The target was a polymerase nucleotidyl transferase domain-containing protein from a Candidatus Bathyarchaeota archaeon, possibly a single domain of that protein.

Target sequence: MLRSDHRLGEGAAGEAWAEAVKAFLERLRERVHVESAVVHGSTSRGGGGYWSDVDLLVVSDDFTDIPLLERLRLLIELKTGKVEALGYTYEELKRMVEKGNPLALGALIDGLAVVESDRVKRLRMEAEKKYFRRGRAWFPRLPTI

Starting binder, a 66-residue minibinder: QRSSAFRAWFERKLRKLRAKLARKGSKESKILREILRQLEKYYEAGGDDDDPEIREAFREIEELLQ

This is the structural model for those sequences.
Amino acid sequence: MLRSDHRLGEGAAGEAWAEAVKAFLERLRERVHVESAVVHGSTSRGGGGYWSDVDLLVVSDDFTDIPLLERLRLLIELKTGKVEALGYTYEELKRMVEKGNPLALGALIDGLAVVESDRVKRLRMEAEKKYFRRGRAWFPRLPTI
Amino acid sequence: QRSSAFRAWFERKLRKLRAKLARKGSKESKILREILRQLEKYYEAGGDDDDPEIREAFREIEELLQ
């Protein structure tokens, strides 16, 4: 039986960033429900050396009642190795996609999903229909005829 | 897209707080410097202009530094 995660990035169990992300998420799950977590930035594009930061986007509706300062403090408290995380609710992420936000589009379309809910997967598919990347910029797709 | 007034205010607040924290070596001041770095990433990643969450975060940090 073929594994569902045949992506080379996920199969590289010896990579230090993957172990750091796993450890970070194990600690984070003690505090909030992790609906989705996506590695993005230079690490997701195959760049990023051993010492590079690992950018993680976390989706949790438990952030709804957590003020921004406390959200940042939590994620910094849990910092593990080079993992740097930003946390959003699903609705915040959805609004970012609607506005063509480069972080949201980069994470959803080019990122490496470690955990992905059904509704975040659907949001990624919507973003893929609406946008494409050309070089360093995102462009709206033409409407389907 | 982003209001130039809010961006100028954000950059001024960030600079002021970083200057206050640069001369302190406490564990709390180190945590607050990291928070400011992540808040900058949050804003650059797509914080809306006139974001009340960003305003509240700066207000709370200023209270901690009184």

The site on the target comprised a helical surface (L68, L69, L72, R73 and I76), neighboring strand residues (D55, E84, A85, L86 and Y88), and K79, K99, N101 and L103 around the margins. The binder met it with helices 2 and 3 and the loop between them. All structures were computed, so every effect on binding described here is a prediction rather than a measurement. Each trial mutated the working design, the best binder up to that point, and was compared with it.

Trial 1 introduced L32Q and I35Q into binder helix 2. L32 had no stable contact, while I35 lay against target L69, R73 and I76. Predicted affinity decreased, and the pair was dropped. Q32 only grazed target R73. Q35 still touched target L69 and I76 and hydrogen-bonded to the L69 backbone, but binder Q38 and E53 lost their hydrogen bonds to the target backbone. A polar amide was probably a poor substitute for isoleucine between these aliphatic side chains.

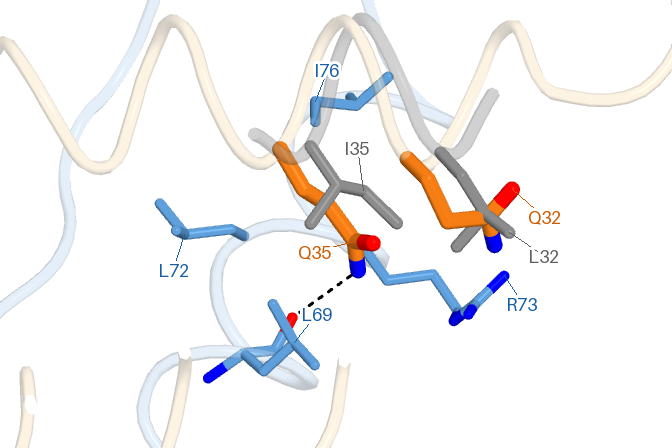
I35Q and L32Q, with old side chains in gray, new ones in orange, and target L69, L72, R73 and I76 in blue. Only one of the repeated predictions is pictured each time, with dashes for its possible hydrogen bonds; the description keeps to bonds found in a majority of the models.

Trial 2 made A57G and E60Q in helix 3, where A57 brushed target L68 and L69 and E60 rested on L69. There was a large decrease in predicted affinity. Q60 kept the L69 contact, and G57 retained only a faint one. The small contact changes did not explain the loss, although glycine may have destabilized the helix.

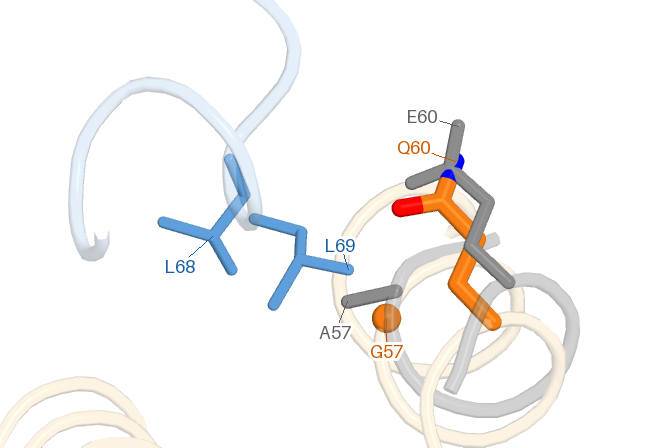
E60Q and A57G beside target L68 and L69.

In trial 3, L32M altered a residue with no lasting target contact, and E60V replaced the glutamate on target L69. Predicted affinity was essentially unchanged, so the starting binder remained the working design. M32 stayed clear of the target and V60 leaned on L69, suggesting that this contact did not need a carboxylate.

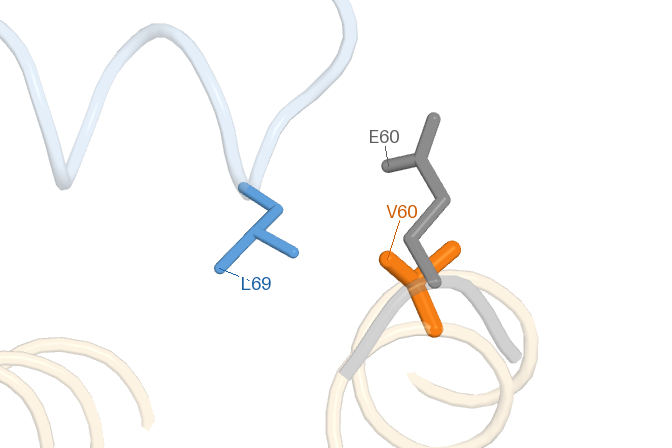
E60V next to target L69.

Trial 4 combined R37P in helix 2 with I54A in helix 3. R37 formed a salt bridge with target E84 while lying near the like-charged K79, and I54 skimmed target L68. The pair decreased predicted affinity. P37 made no persistent contact, A54 remained marginal, and binder E53 lost its hydrogen bond to the target L68 backbone. Likely costs included the missing salt bridge and helix distortion by proline, which cannot donate a backbone hydrogen bond.

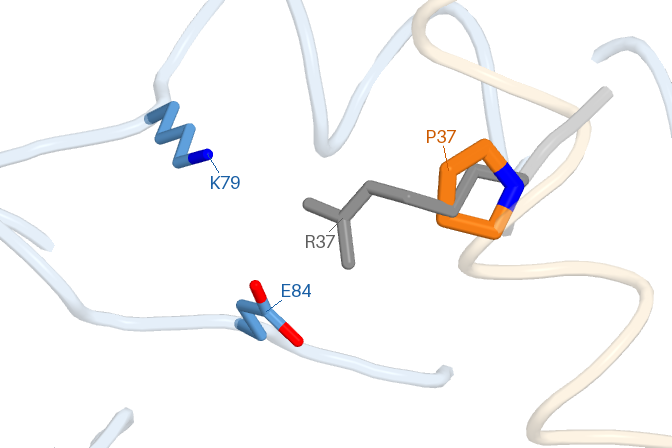
R37P with target K79 and E84.

Trial 5 paired Q38M in helix 2 with D48S in the loop. Q38 touched target I76 and hydrogen-bonded to the A85 backbone, and D48 formed a salt bridge with target K99. Predicted affinity held about level, and neither mutation was kept. M38 lay across target I76, E84 and L86, while S48 disengaged. Either both polar interactions were dispensable or the broader methionine contact offset their loss.

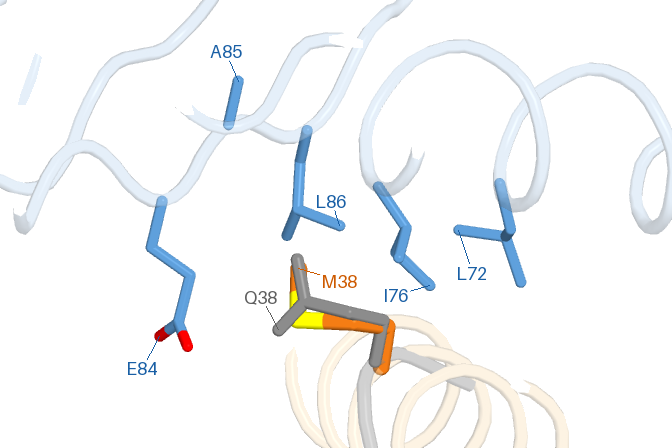
Q38M among target L72, I76, E84, A85 and L86.

Trial 6 tested R37F and E60Y, replacing the arginine paired with target E84 and the glutamate on target L69. Predicted affinity decreased sharply. F37 hardly reached E84, Y60 stayed on L69, and binder Q38 moved its hydrogen bond from the target A85 backbone to E84. As in trial 4, removal of the R37 salt bridge accompanied a loss, though the bulky tyrosine could also have contributed.

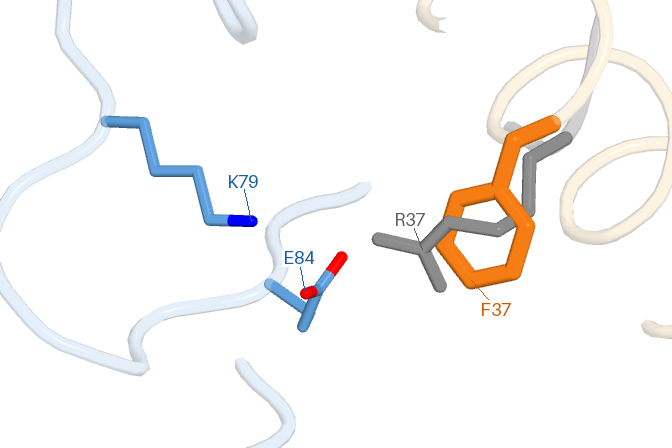
R37F near target K79 and E84.

Trial 7 placed I54F and I61T in helix 3. I54 lightly touched target L68, and I61 sat against target L69. A steep decrease in predicted affinity followed. The variant could not be placed reliably on the target, so its contacts were unknown. The smaller, more polar threonine may have covered L69 poorly, or the phenylalanine may have disturbed helix packing.

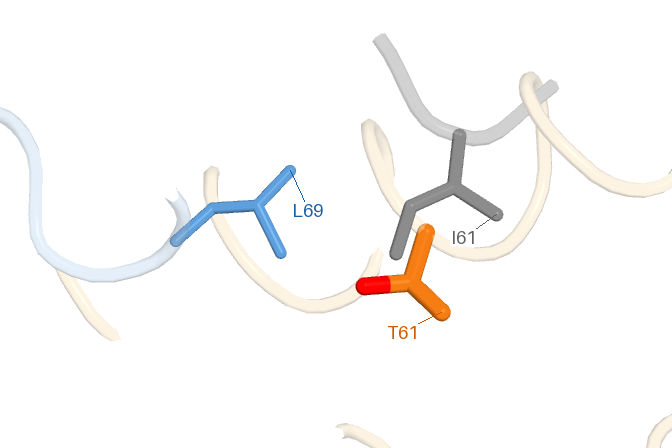
I61T and target L69.

Trial 8 introduced G47D and E60K. G47, in the loop, had no regular target contact, whereas E60 lay on target L69. Predicted affinity increased, and both mutations entered the working design. D47 formed a salt bridge with target K99, joining binder D48, and K60 preserved the L69 contact, presumably through its aliphatic stem. The added ion pair was a plausible cause, but its effect was not separated from the charge reversal at position 60.

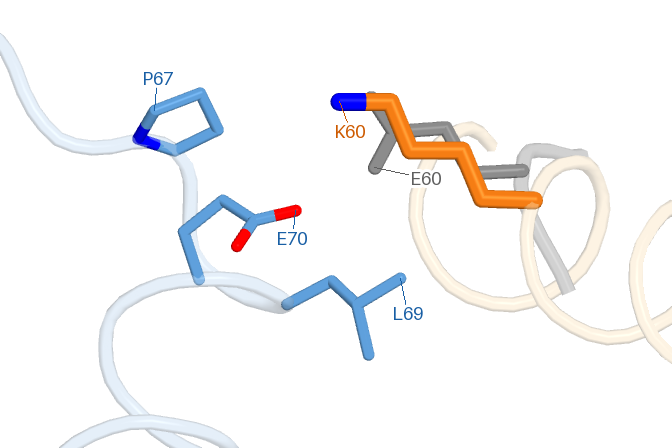
E60K beside target P67, L69 and E70.

In trial 9, D47Q replaced the new partner of target K99, and I54F enlarged the residue at the edge of target L68. This variant showed decreased predicted affinity and was set aside. Q47 touched target K99 and N101 without a salt bridge. F54 settled on target L68, and binder Y42 gained contacts with target L72, L86 and the G87 backbone. The added contacts evidently did not compensate, perhaps because the charge at 47 mattered or because phenylalanine, also present in trial 7, fitted poorly at 54.

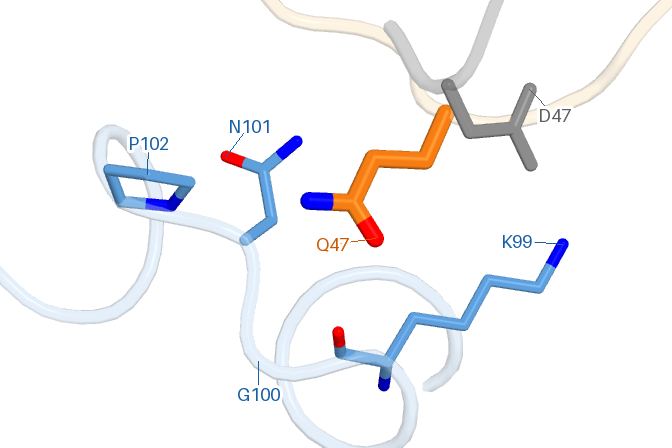
D47Q with target K99, G100, N101 and P102.

Trial 10 made E34N and A45N in helix 2. E34 touched target I76 and formed a salt bridge with K79, but lay close to the acidic E84. A45 contacted target L103, and its backbone hydrogen-bonded to N101. No appreciable change in predicted affinity resulted, and the working design stood. N34 kept the I76 contact, and N45 kept both interactions of the alanine. Neutralizing position 34 removed an attraction and a repulsion, which may have roughly cancelled.

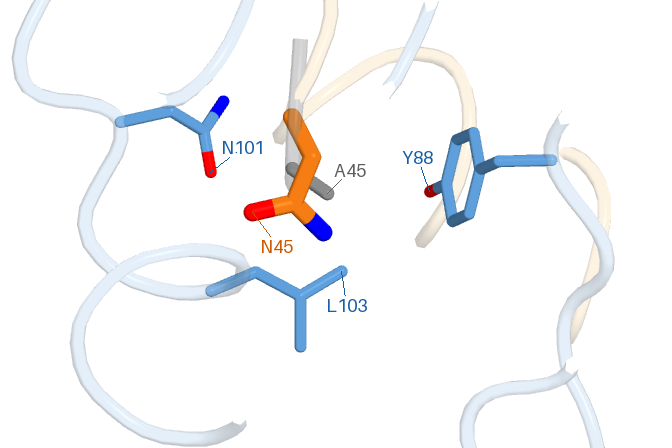
A45N among target Y88, N101 and L103.

Trial 11 combined Q38E, at the glutamine touching target I76 and the A85 backbone, with L64I, at a helix 3 residue just reaching target R73. Predicted affinity stayed about the same, and the pair was not adopted. E38 lay on target L72 and I76 and took over from binder E34 both the K79 salt bridge and the unfavorable proximity to E84. I64 remained peripheral, and binder D49 gained a salt bridge to target K99. The charge interactions appeared mostly to have been redistributed.

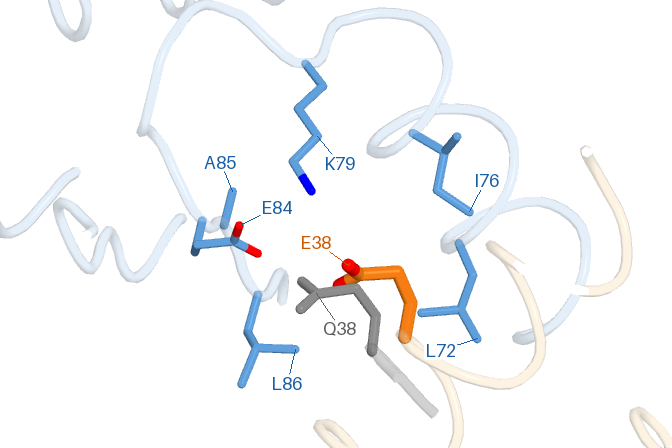
Q38E with target L72, I76, K79, E84, A85 and L86.

Trial 12 tested E34Q and K60V, removing the acid near target I76, K79 and E84 and the lysine on target L69. Predicted affinity again changed little, leaving the working design as it was. Q34 and V60 retained the I76 and L69 contacts, respectively, and binder R37 gained a salt bridge with target D53. Neither replaced charge seemed essential, which indirectly pointed to D47 as the source of the gain in trial 8.

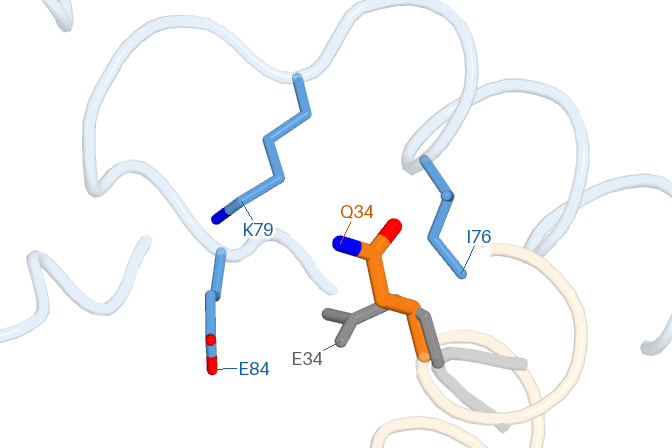
E34Q beside target I76, K79 and E84.

Trial 13 enlarged two alanines with A45Q and A57M. A45 met target N101 and L103, and A57 rested on target L69. Predicted affinity decreased greatly. M57 reached target L68, L69 and L72, but binder L39 lost L68 and L72, and binder Y42 lost L68. Q45 gave up the N101 hydrogen bond and only skimmed target P102 and L103. The longer side chains probably pushed helix 2 out of position, at a cost that new salt bridges to target R73 and D53 did not repay.

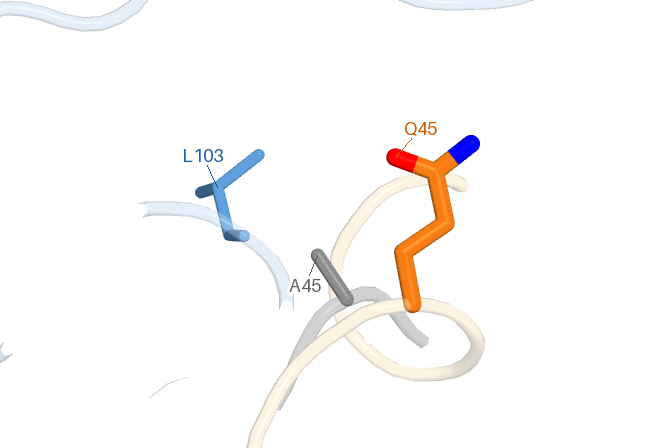
A45Q near target L103, with the old binder superimposed on the new pose.

Trial 14 introduced E34W and I35W. E34 contacted target I76 and K79, and I35 lay against target L69 and I76. The decrease in predicted affinity was large, and no dependable binding pose emerged. Adjacent indole rings may have been too bulky for this part of the interface.

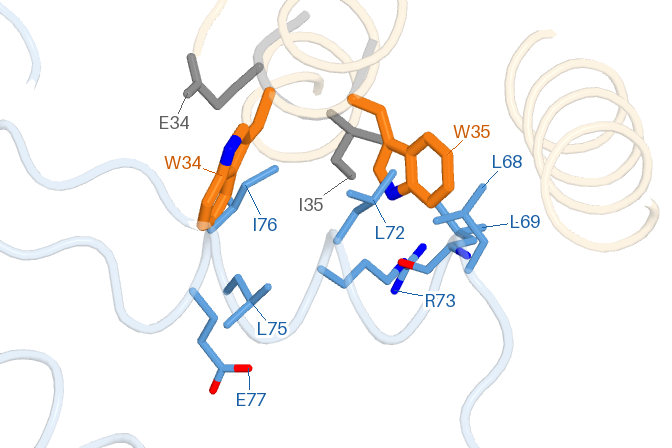
I35W and E34W overlaid on the earlier design's pose, with target L68, L69, L72, R73, L75, I76 and E77.

Trial 15 paired I35Y, at the isoleucine on target L69 and I76, with A45S, at the alanine meeting target N101 and L103. Predicted affinity decreased markedly. Y35 touched target L69, R73 and I76, while S45 kept the alanine's interactions and added a hydrogen bond to target Y88. The contacts alone did not account for the result. Because asparagine had been tolerated at 45, an ill-fitting tyrosine at 35 was the likelier cause.

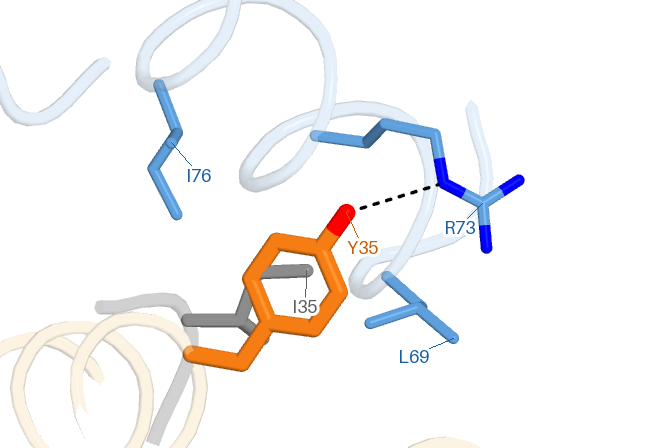
I35Y against target L69, R73 and I76.

Trial 16 made R7Q in helix 1 and I31F in helix 2, neither original residue having a sustained target contact. The pair increased predicted affinity and was carried into the working design. Q7 remained away from the target, but F31 reached target R73 and I76. Its ring probably extended the hydrophobic interface over the isoleucine and the arginine's stem, although an indirect effect of R7Q could not be excluded.

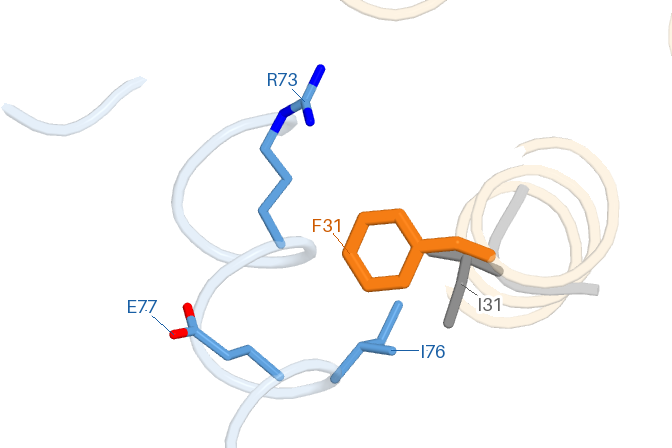
I31F beside target R73, I76 and E77.

Trial 17 combined R23A, at a helix 1 position out of contact with the target, and Y42I, at the helix 2 tyrosine lying on target L68 and Y88. Predicted affinity was little altered, and the mutations were not retained. A23 made no stable contact. I42 kept target L68 and exchanged Y88 for L86, while binder Q38 shifted from target I76 to L86. An aliphatic side chain apparently covered this patch about as well as the aromatic one.

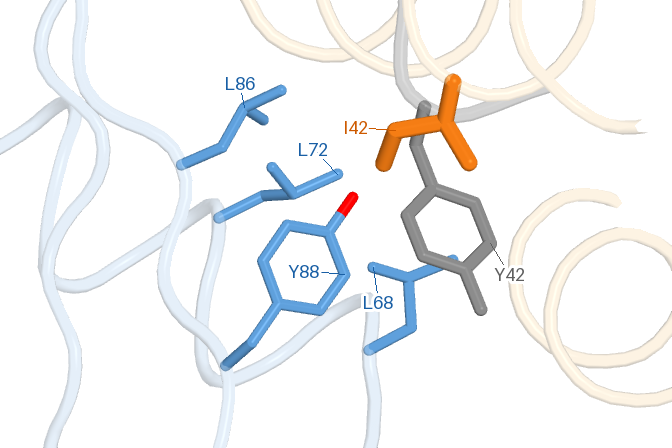
Y42I among target L68, L72, L86 and Y88.

The best design overall came from trial 16 and carried R7Q, I31F, G47D and E60K. Its predicted affinity was higher than that of the starting binder, and its interface was modeled with confidence.

Final binder: QRSSAFQAWFERKLRKLRAKLARKGSKESKFLREILRQLEKYYEAGDDDDDPEIREAFRKIEELLQ

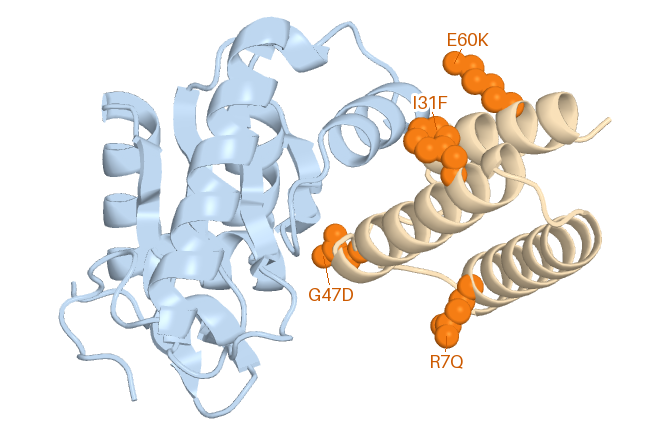
The final complex, with the target in pale blue, the binder in pale orange, and side chains that differ from the start as orange spheres.

Overall, the predictions favored close hydrophobic coverage of target L68, L69, L72 and I76. Binder I35, L39 and I61 supplied it, together with tyrosine or isoleucine at 42 and a phenylalanine at 31 that extended it to target R73. Around this core, they favored an acid at binder position 47 facing target K99, and arginine at 37 facing target E84. Binder K41 also paired with target D55 and E84, and binder E53 hydrogen-bonded to the target L68 backbone, but neither was varied. Alanine suited binder position 57, and alanine or asparagine suited 45. Positions 34 and 38 accepted several neutral or acidic side chains, and 60 accepted glutamate, lysine or valine.

The predictions disfavored variants with glutamine or large aromatics at binder position 35, proline or phenylalanine at 37, glutamine at 45, phenylalanine at 54, glycine or methionine at 57, and threonine at 61. Because mutations were tested in pairs, these individual preferences remained inferences. Added bulk coincided with higher predicted affinity at the previously unengaged position 31, but often with lower predicted affinity where the two proteins already met.